# Interface mutations in a nanobody designed against dTDP-4-dehydrorhamnose 3,5-epimerase

The chosen site on bacterial dTDP-4-dehydrorhamnose 3,5-epimerase posed a problem of mixed chemistry. Its loops and helices placed aspartates beside lysine, arginine and aliphatic side chains, so a binder had to accommodate both signs of charge as well as nonpolar surface.

Target sequence: MNKEETFIKDLVVLTPDVFEDSRGYFFEGYNKNKFSALGIAIDFVQDNQSFSQKGTLRGLHYQNPPYAQTKLVRVLQGEIMDVAVDLRKDSPTYGQHFGIKLTAENKKQLLVPQGFAHGFSVLSDTAVVMYKCDQFYNKASEGGIRFDDPTLQIDWGMDLKDAIVSDKDLILPGIADCNSEF

Starting nanobody: QLQLVETGGGLVKPGGSLRLSCVVSGFNISYSAMAWVRQAPGKELEWVSTIIVISGTTYYEDSVRGRFTISTDNAKNTLYLQMSSLKPEDTAVYYCARGLLRGRLRGRGPGPWGQGTQVTVSS

A model of the two together, with the target as the first chain:
Amino acid sequence: MNKEETFIKDLVVLTPDVFEDSRGYFFEGYNKNKFSALGIAIDFVQDNQSFSQKGTLRGLHYQNPPYAQTKLVRVLQGEIMDVAVDLRKDSPTYGQHFGIKLTAENKKQLLVPQGFAHGFSVLSDTAVVMYKCDQFYNKASEGGIRFDDPTLQIDWGMDLKDAIVSDKDLILPGIADCNSEF
Amino acid sequence: QLQLVETGGGLVKPGGSLRLSCVVSGFNISYSAMAWVRQAPGKELEWVSTIIVISGTTYYEDSVRGRFTISTDNAKNTLYLQMSSLKPEDTAVYYCARGLLRGRLRGRGPGPWGQGTQVTVSS
């Protein structure tokens, strides 16, 4: 398991060691001991999985303390643009974002710490996205940032007029008006 | 109960202008995304424009960009489409809808349709 730092502190990209032979491949998507050796001591309590069609855009979402979530995001089938926005008010990178293509082929994962808003767009015909999280769902702590915030200018890897976005996500506030408590 | 009532269509010569209106009841457009779609005879529904009302962000189909303007009057709970430089290709029934961008229309996105208003651009 290899860890690559991004320019945003604690937001990291993980690449597994892949074993291949004539039958296919094997790798460990998560191994507690190997993650701990990389300095990632997260107690994951829930796995979430989604299936989405091309153009689906979900986010940007967070849960406020005390229900803040760390997410370890990977793609089981297809290709996504995965995006995290730093909402930690004391962070030198507050209000900055990072996007990365996560694919079944590249096997990369994004570790999104507590204090970030998270979302993704589906670039392939379909995608199966899985993430581990360290806190259970809590409706009262939910918040979000609109995907098309003009200050952030997030590159979702697609023309936004072609996006498939839920009614709830279409009307999320901008970063200046969100209810984050980080 | 939800209702969408489109008006303002008619017969106009090429190069002319029309203003379509959609009076909404049953929900507050100020907290919604609102759209115009159109259907020419024998053709599928085509997305025209969307406004995310709370932010004022607008999206347009490429063929209407610069000719059509989507807007709202939130006090009247009304959506508008100002159409100028009209072409025969703009001939269609125009509908207003809630909650969609072009991608969702292809998936038959969930949005109530009004009865529509006919726009005919002809010499």
């Amino acid at each position: 398991m290899n860890k690559e730092e991004t320019f945003i502190k604690d937001l990291v990209v993980l690449t597994p060691d892949v074993f291949e032979d004539s039958r296919g491949y094997f790798f460990e998507g998560y191994n507690k001991n190997k993650f701990s050796a990389l300095g990632i001591a997260i107690d994951f309590v829930q796995d979430n999985q989604s299936f989405s069609q091309k153009g689906t855009l979900r986010g940007l979402h967070y849960q406020n303390p005390p229900y803040a979530q760390t997410k370890l995001v990977r793609v089981l089938q297809g290709e996504i643009m995965d995006v995290a926005v730093d909402l930690r008010k004391d962070s030198p990178t507050y209000g900055q974002h990072f996007g990365i293509k996560l694919t079944a082929e590249n096997k990369k994962q994004l570790l999104v710490p507590q204090g970030f808003a998270h979302g993704f767009s589906v670039l392939s015909d379909t995608a199966v996205v899985m993430y581990k999280c360290d806190q259970f769902y809590n409706k009262a702590s939910e918040g979000g940032i609109r995907f098309d915030d003009p200050t952030l200018q997030i590159d979702w890897g697609m023309d936004l007029k072609d996006a498939i976005v839920s009614d709830k996500d279409l009307i999320l506030p901008g970063i200046a008006d969100c209810n984050s408590e980080f | 109960q939800l209702q969408l009532v489109e008006t303002g269509g008619g017969l106009v010569k090429p190069g002319g202008s029309l203003r379509l209106s959609c009076v909404v009841s049953g929900f507050n457009i100020s907290y919604s995304a609102m759209a115009w779609v159109r259907q020419a005879p024998g053709k599928e529904l085509e997305w025209v424009s969307t406004i995310i009302v709370i932010s004022g962000t607008t999206y347009y189909e490429d063929s209407v960009r610069g000719r059509f303007t989507i807007s709202t009057d939130n006090a009247k709970n009304t959506l508008y489409l100002q159409m100028s430089s009209l072409k025969p290709e703009d001939t269609a029934v125009y509908y207003c809808a809630r909650g969609l961008l072009r991608g969702r229309l292809r998936g038959r996105g969930p949005g109530p349709w009004g009865q529509g208003t006919q726009v005919t651009v002809s010499s």

All structures and binding changes were computed by a model, and none was measured. Residues are numbered sequentially along each chain, not by an antibody scheme. Every mutation was made in the binder, on the running best, which was initially the starting nanobody.

## Mutant 1: Gly99Ser and Arg106Glu

Owing to Gly99Ser and Arg106Glu, the predicted complex weakened greatly. In the binder's CDR3, Gly99 had grazed target Asp167 and Leu170, and Arg106 had formed a salt bridge with target Asp162. The mutant could not be placed confidently on the target. Crowding by serine or repulsion between carboxylates may have been responsible, and neither mutation was kept.

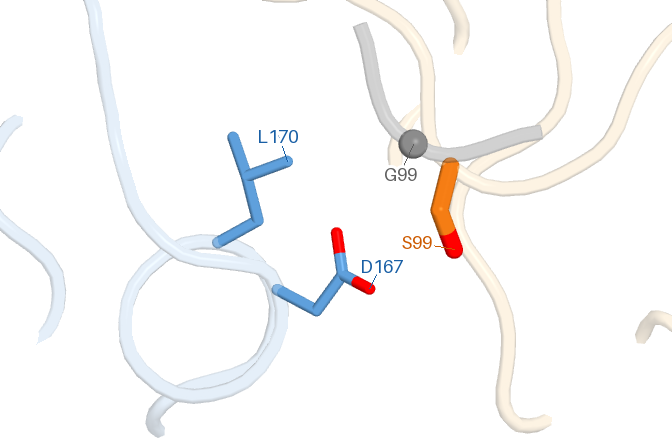
Gly99Ser is shown with the old residue in gray, the new side chain in orange, and target Asp167 and Leu170 in blue. In every panel, a dashed line is a polar contact in that particular model; the text follows the consensus of the predictions, so the two can differ.

## Mutant 2: Thr57Ile and Gly103Leu

The predicted affinity conferred by Thr57Ile and Gly103Leu fell far below that of the running best. Thr57 in CDR2 had hydrogen-bonded to target Arg146, while Gly103 in CDR3 had made a backbone-to-backbone hydrogen bond with target Lys161. No reliable pose emerged. Isoleucine removed a hydroxyl, and leucine may have obstructed the close approach of the main chains.

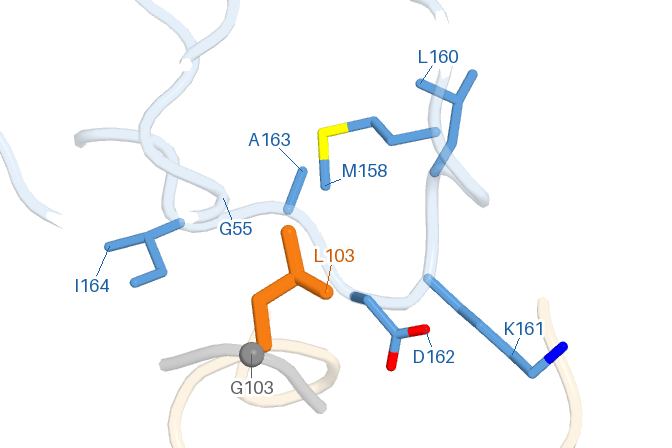
Gly103Leu is laid onto the earlier design's pose near target Lys161, Asp162, Ala163 and Ile164.

## Mutant 3: Arg104His

With Arg104His, the modelled binder appeared to bind more tightly. This CDR3 position gave up a salt bridge with target Asp167, and instead packed against target Ile164 and hydrogen-bonded to the backbone of target Val165. Elsewhere, binder Ser55 lost its hydrogen bond to target Arg146. The compact ring, offering both a flat face and polar nitrogens, may have suited this loop better than a long, flexible cation. The mutation was carried forward.

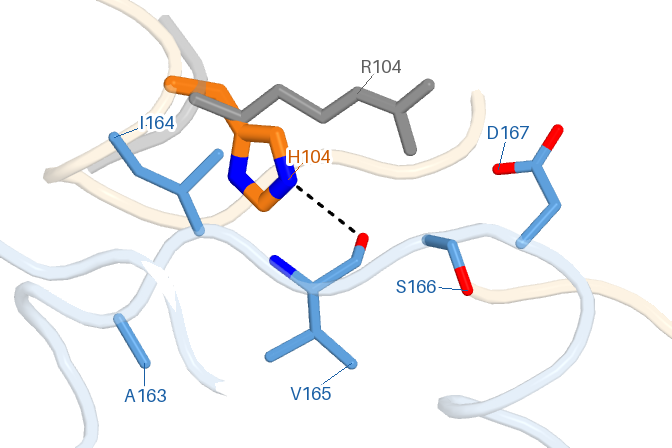
Arg104His is shown beside target Ile164, Val165 and Asp167.

## Mutant 4: Thr57Ser and Leu100Val

Thr57Ser and Leu100Val were evaluated for their effect on binding, and the prediction was favorable. Ser57 preserved the hydrogen bond to target Arg146 and added another to target Asp148, while binder Ile52 gained packing against target Phe147. Position 100 in CDR3 made no persistent target contact before or after. Removing threonine's methyl group may have freed the hydroxyl to reach both partners, although neither mutation was tested alone. Both entered the running best.

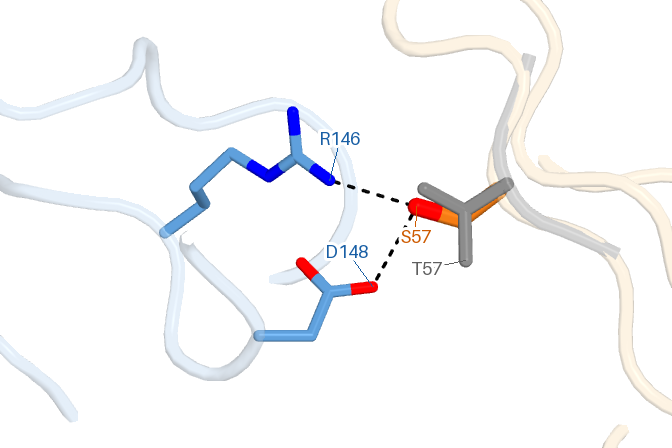
Thr57Ser is shown with target Arg146 and Asp148.

## Mutant 5: Arg102Glu and Arg106Ile

According to the model, Arg102Glu and Arg106Ile likely diminished binding severely. Arg102 in CDR3 had formed a salt bridge with target Asp162. Despite their like charges, it had also packed against target Lys161 and shared a main-chain hydrogen bond with it. Binder Arg106 by then only brushed target Lys54, Gly55 and Asp162. The mutant had no dependable pose, plausibly because glutamate turned attraction to the aspartate into repulsion.

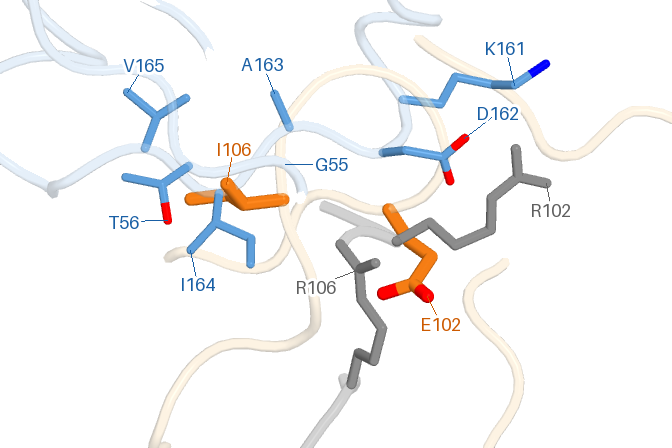
Arg102Glu and Arg106Ile are laid onto the earlier design's pose near target Gly55, Lys161 and Asp162.

## Mutant 6: Ser55Glu and Gly103Val

Predicted binding by the Ser55Glu and Gly103Val mutant trailed far behind that of the running best. Ser55 in CDR2 had rested against target Arg146, and binder Gly103 had bonded to the backbone of target Lys161. Although glutamate could in principle pair with arginine, no confident complex resulted. A branched valine may have been too bulky beside the target's main chain.

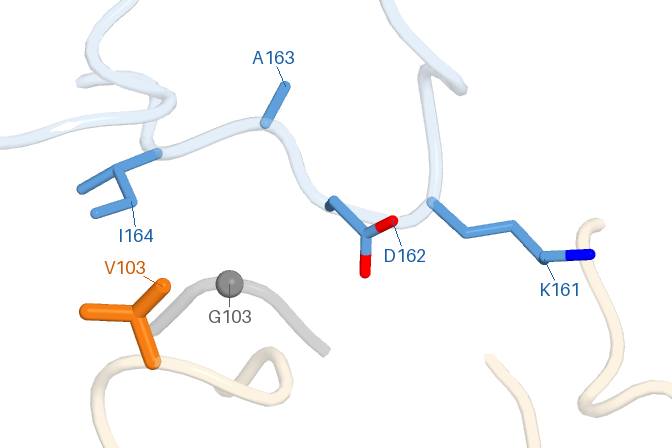
Gly103Val is laid onto the earlier design's pose beside target Lys161 through Ile164.

## Mutant 7: Ile52Gln and Arg98Lys

Owing to Ile52Gln and Arg98Lys, the computed complex became much weaker. Ile52 in CDR2 had packed against target Phe147 and Leu170, whereas Arg98 in CDR3 had lacked any consistent target contact. The mutant's placement was uncertain. A polar amide probably suited the hydrophobic patch poorly, though an effect of Lys98 on loop shape could not be excluded.

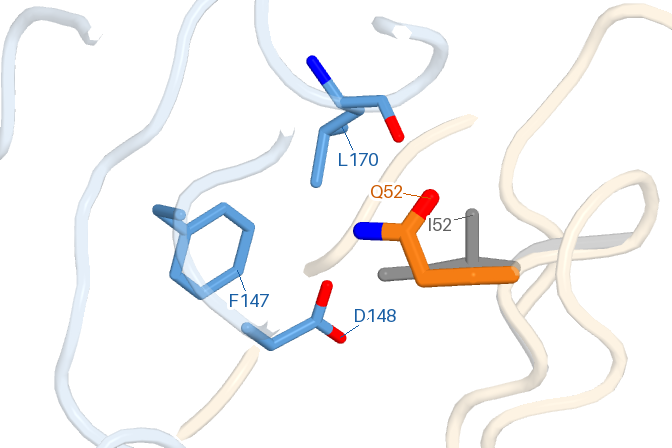
Ile52Gln is laid onto the earlier design's pose near target Phe147, Asp148 and Leu170.

## Mutant 8: His104Arg and Arg106Glu

The predicted affinity conferred by His104Arg and Arg106Glu trailed that of the running best. Arg104 recovered the salt bridge with target Asp167 and kept the hydrogen bond to the backbone of target Val165, but lost histidine's packing against target Ile164 and Val165. Position 106 went from marginal contact to none that persisted. Binder Ile54 also lost its packing against target Ile171. A hydrogen bond from binder Ser55 to target Arg146 and packing of binder Leu101 against target Leu170 were gained, but apparently did not compensate.

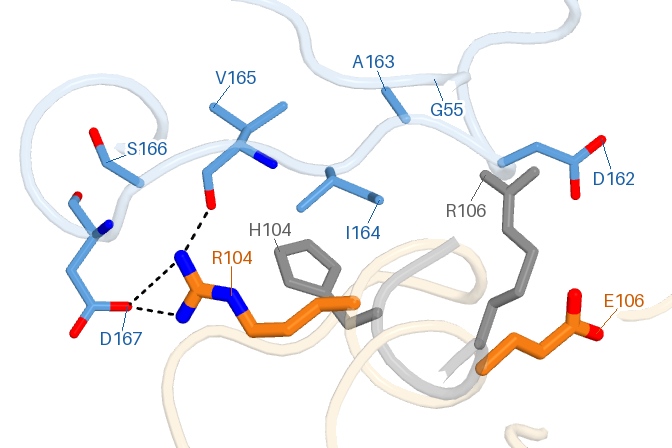
His104Arg and Arg106Glu are shown with target Asp162, Ile164, Val165 and Asp167.

## Mutant 9: His104Arg

With His104Arg alone, the modelled binder appeared to bind less tightly. Arginine again paired with target Asp167, at the cost of packing against target Ile164 and Val165 and the hydrogen bond to the latter's backbone. This reversal supported the inference from mutant 3 that a close fit to the loop outweighed the salt bridge. His104 was retained.

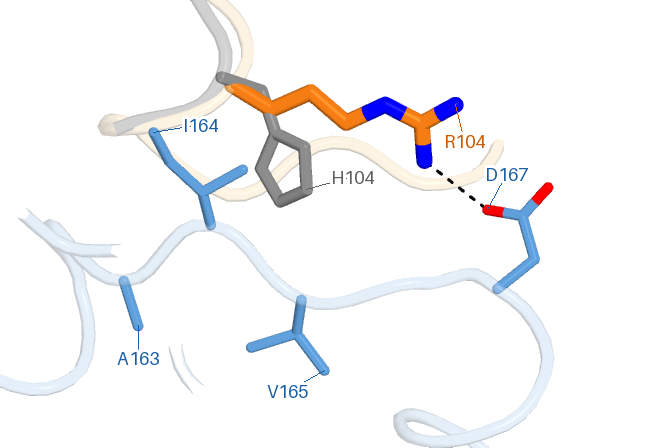
His104Arg is shown beside target Ala163, Ile164, Val165 and Asp167.

## Mutant 10: Ser32Leu and Arg102Tyr

Ser32Leu and Arg102Tyr were evaluated for their effect on binding, and the prediction was strongly unfavorable. Ser32 in CDR1 had only skimmed target Ile171, while binder Arg102 had engaged target Lys161 and Asp162. No trustworthy pose was found. Tyrosine could offer packing surface but no salt bridge, and leucine may have added crowding at the rim.

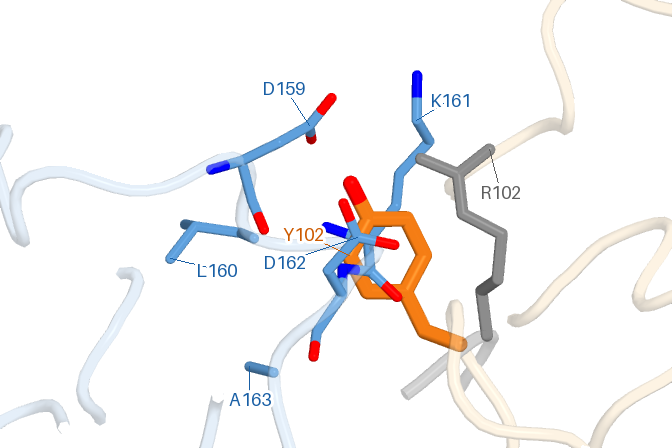
Arg102Tyr is laid onto the earlier design's pose near target Asp159, Lys161 and Asp162.

## Mutant 11: Tyr59Asp

According to the model, Tyr59Asp likely diminished binding greatly. Tyr59 in CDR2 had hydrogen-bonded to target Asp148 and lain against target Leu160 and Lys161. This mutation alone sufficed to leave the pose unresolved. Aspartate presumably forfeited the ring's packing while bringing negative charge toward a target carboxylate.

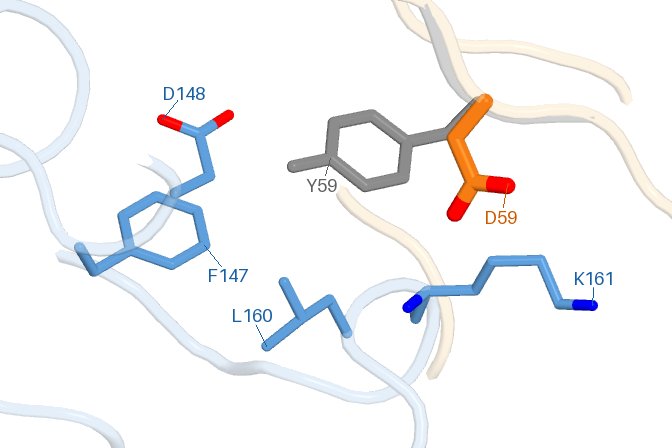
Tyr59Asp is laid onto the earlier design's pose near target Asp148, Leu160 and Lys161.

## Mutant 12: Arg102Glu and Gly103Lys

Computed binding by the Arg102Glu and Gly103Lys mutant fell far short of that of the running best. Both original residues had hydrogen-bonded to the backbone of target Lys161, and the mutant could not be positioned reliably. Moving the positive charge one residue along evidently offered no rescue, perhaps because glutamate repelled target Asp162 while lysine crowded the main chains.

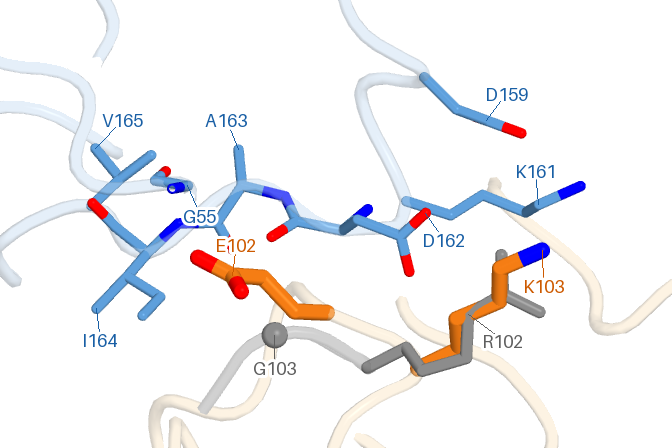
Arg102Glu and Gly103Lys are laid onto the earlier design's pose near target Asp159, Lys161, Asp162 and Ile164.

## Mutant 13: Ala33Ile and Arg102Lys

Owing to Ala33Ile and Arg102Lys, the predicted complex weakened sharply. Ala33 in CDR1 had lightly touched target Leu170, and binder Arg102 had paired with target Asp162. Lysine conserved the charge, yet confidence in the pose was lost. Arginine's reach and forked guanidinium group may have mattered, or isoleucine may have been too large for position 33.

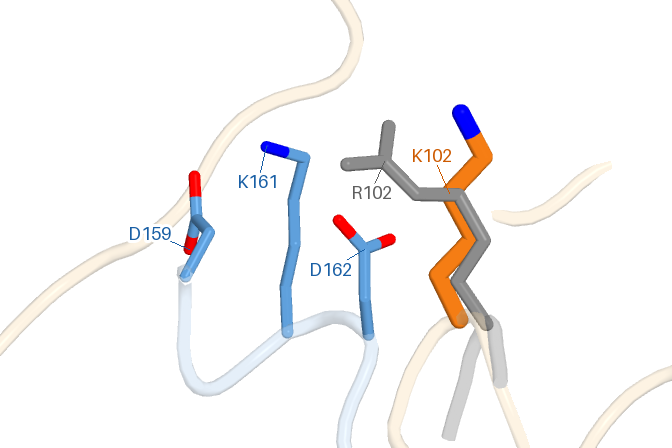
Arg102Lys is shown with target Asp159, Lys161 and Asp162.

## Mutant 14: Ser57Leu and Arg102Gln

The expected affinity conferred by Ser57Leu and Arg102Gln was far below that of the running best. Leucine lacked the hydroxyl that had linked target Arg146 and Asp148, and glutamine lacked the charge that had complemented target Asp162. Either loss could have accounted for the absence of a well-defined complex.

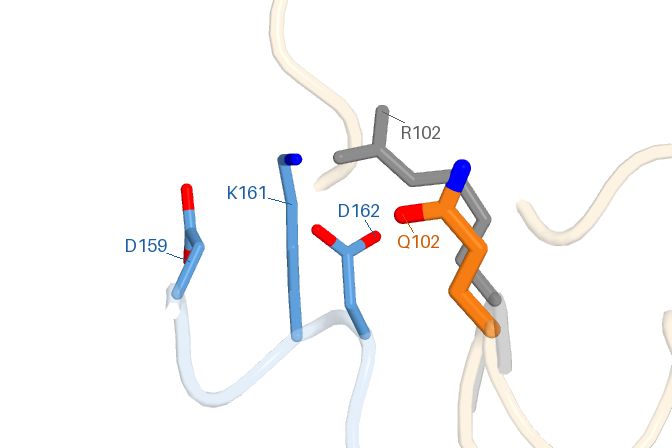
Arg102Gln is shown with target Asp159, Lys161 and Asp162.

## Mutant 15: Ser57Tyr and His104Ile

With Ser57Tyr and His104Ile, the modelled binder appeared to bind much less tightly. Ser57 had hydrogen-bonded to target Arg146 and Asp148, and His104 had fitted against target Ile164 and Val165. No secure pose remained. Tyrosine may have carried its hydroxyl too far, while isoleucine's side chain could not hydrogen-bond to the target backbone.

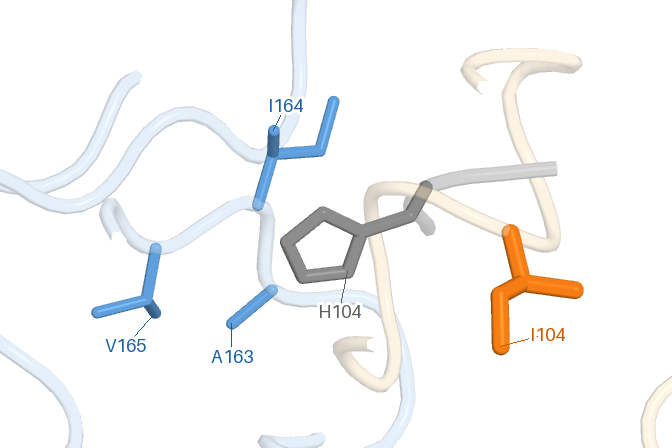
His104Ile is laid onto the earlier design's pose beside target Ala163, Ile164 and Val165.

## Mutant 16: Tyr31Glu and Ile54Ser

Tyr31Glu and Ile54Ser were evaluated for their effect on binding, and the prediction was favorable. Position 31 in CDR1 grazed target Ile171 both before and after, while position 54 in CDR2 went from packing against that residue to brushing it. Binder Ser55 regained its hydrogen bond to target Arg146, possibly because a smaller neighbor let the loop adjust. The contacts explained the gain only in part, and neither mutation could be credited separately. Both were carried forward.

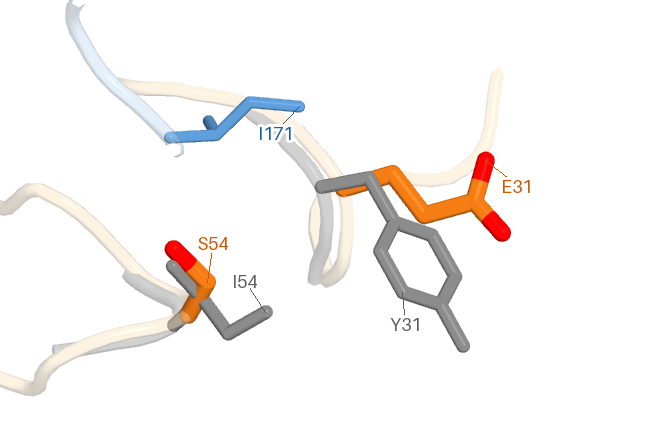
Tyr31Glu and Ile54Ser are shown with target Ile171.

## Mutant 17: Ser54Tyr and Gly103Tyr

According to the model, Ser54Tyr and Gly103Tyr likely diminished binding severely. Ser54 had made glancing contact with target Ile171, and Gly103 had maintained the backbone bond to target Lys161. The mutant lacked a confident binding geometry. Crowding at position 103 was again plausible, although the ring at position 54 may also have interfered.

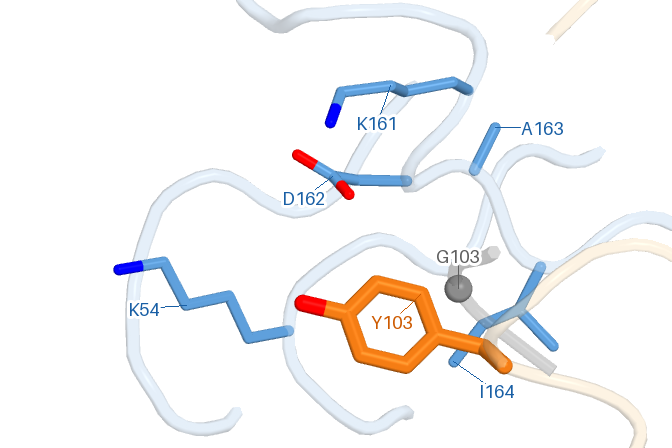
Gly103Tyr is shown with target Lys54, Lys161, Asp162 and Ile164.

## Final design and preferences of the site

The overall best was mutant 16, which carried Tyr31Glu, Ile54Ser, Thr57Ser, Leu100Val and Arg104His. It was predicted to bind far better than the starting nanobody, with a confidently modelled interface.

Final sequence: QLQLVETGGGLVKPGGSLRLSCVVSGFNISESAMAWVRQAPGKELEWVSTIIVSSGSTYYEDSVRGRFTISTDNAKNTLYLQMSSLKPEDTAVYYCARGVLRGHLRGRGPGPWGQGTQVTVSS

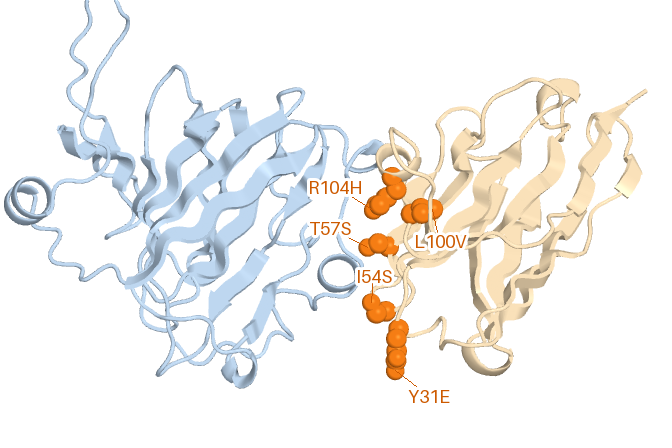
The whole final complex is shown with the target in pale blue, the binder in pale orange, and side chains differing from the start as orange spheres.

In CDR3, the predictions favored a close fit along the target's main chain. Binder Arg102 and Gly103 hydrogen-bonded to the backbone of target Lys161, and Arg102 formed salt bridges with target Asp159 and Asp162 in the final complex. Binder Arg106 also paired with target Asp162. At binder position 104, histidine against target Ile164 and Val165 was preferred to arginine in both directions of exchange.

In CDR2, they favored hydrophobic Ile52 against target Phe147 and Leu170, small hydroxyl side chains at positions 55 and 57 by target Arg146, and aromatic Tyr59 spanning target Asp148, Leu160 and Lys161. The binder's framework further held target Lys161 through Trp47 packing and an Asp62 salt bridge, despite the like charge of binder Arg65 nearby.

The predictions argued directly against aspartate at binder position 59. On the less specific evidence of paired mutations, they also favored keeping Arg102 and Gly103 and avoiding bulk at position 57, a polar residue at 52 and an acidic residue at 106.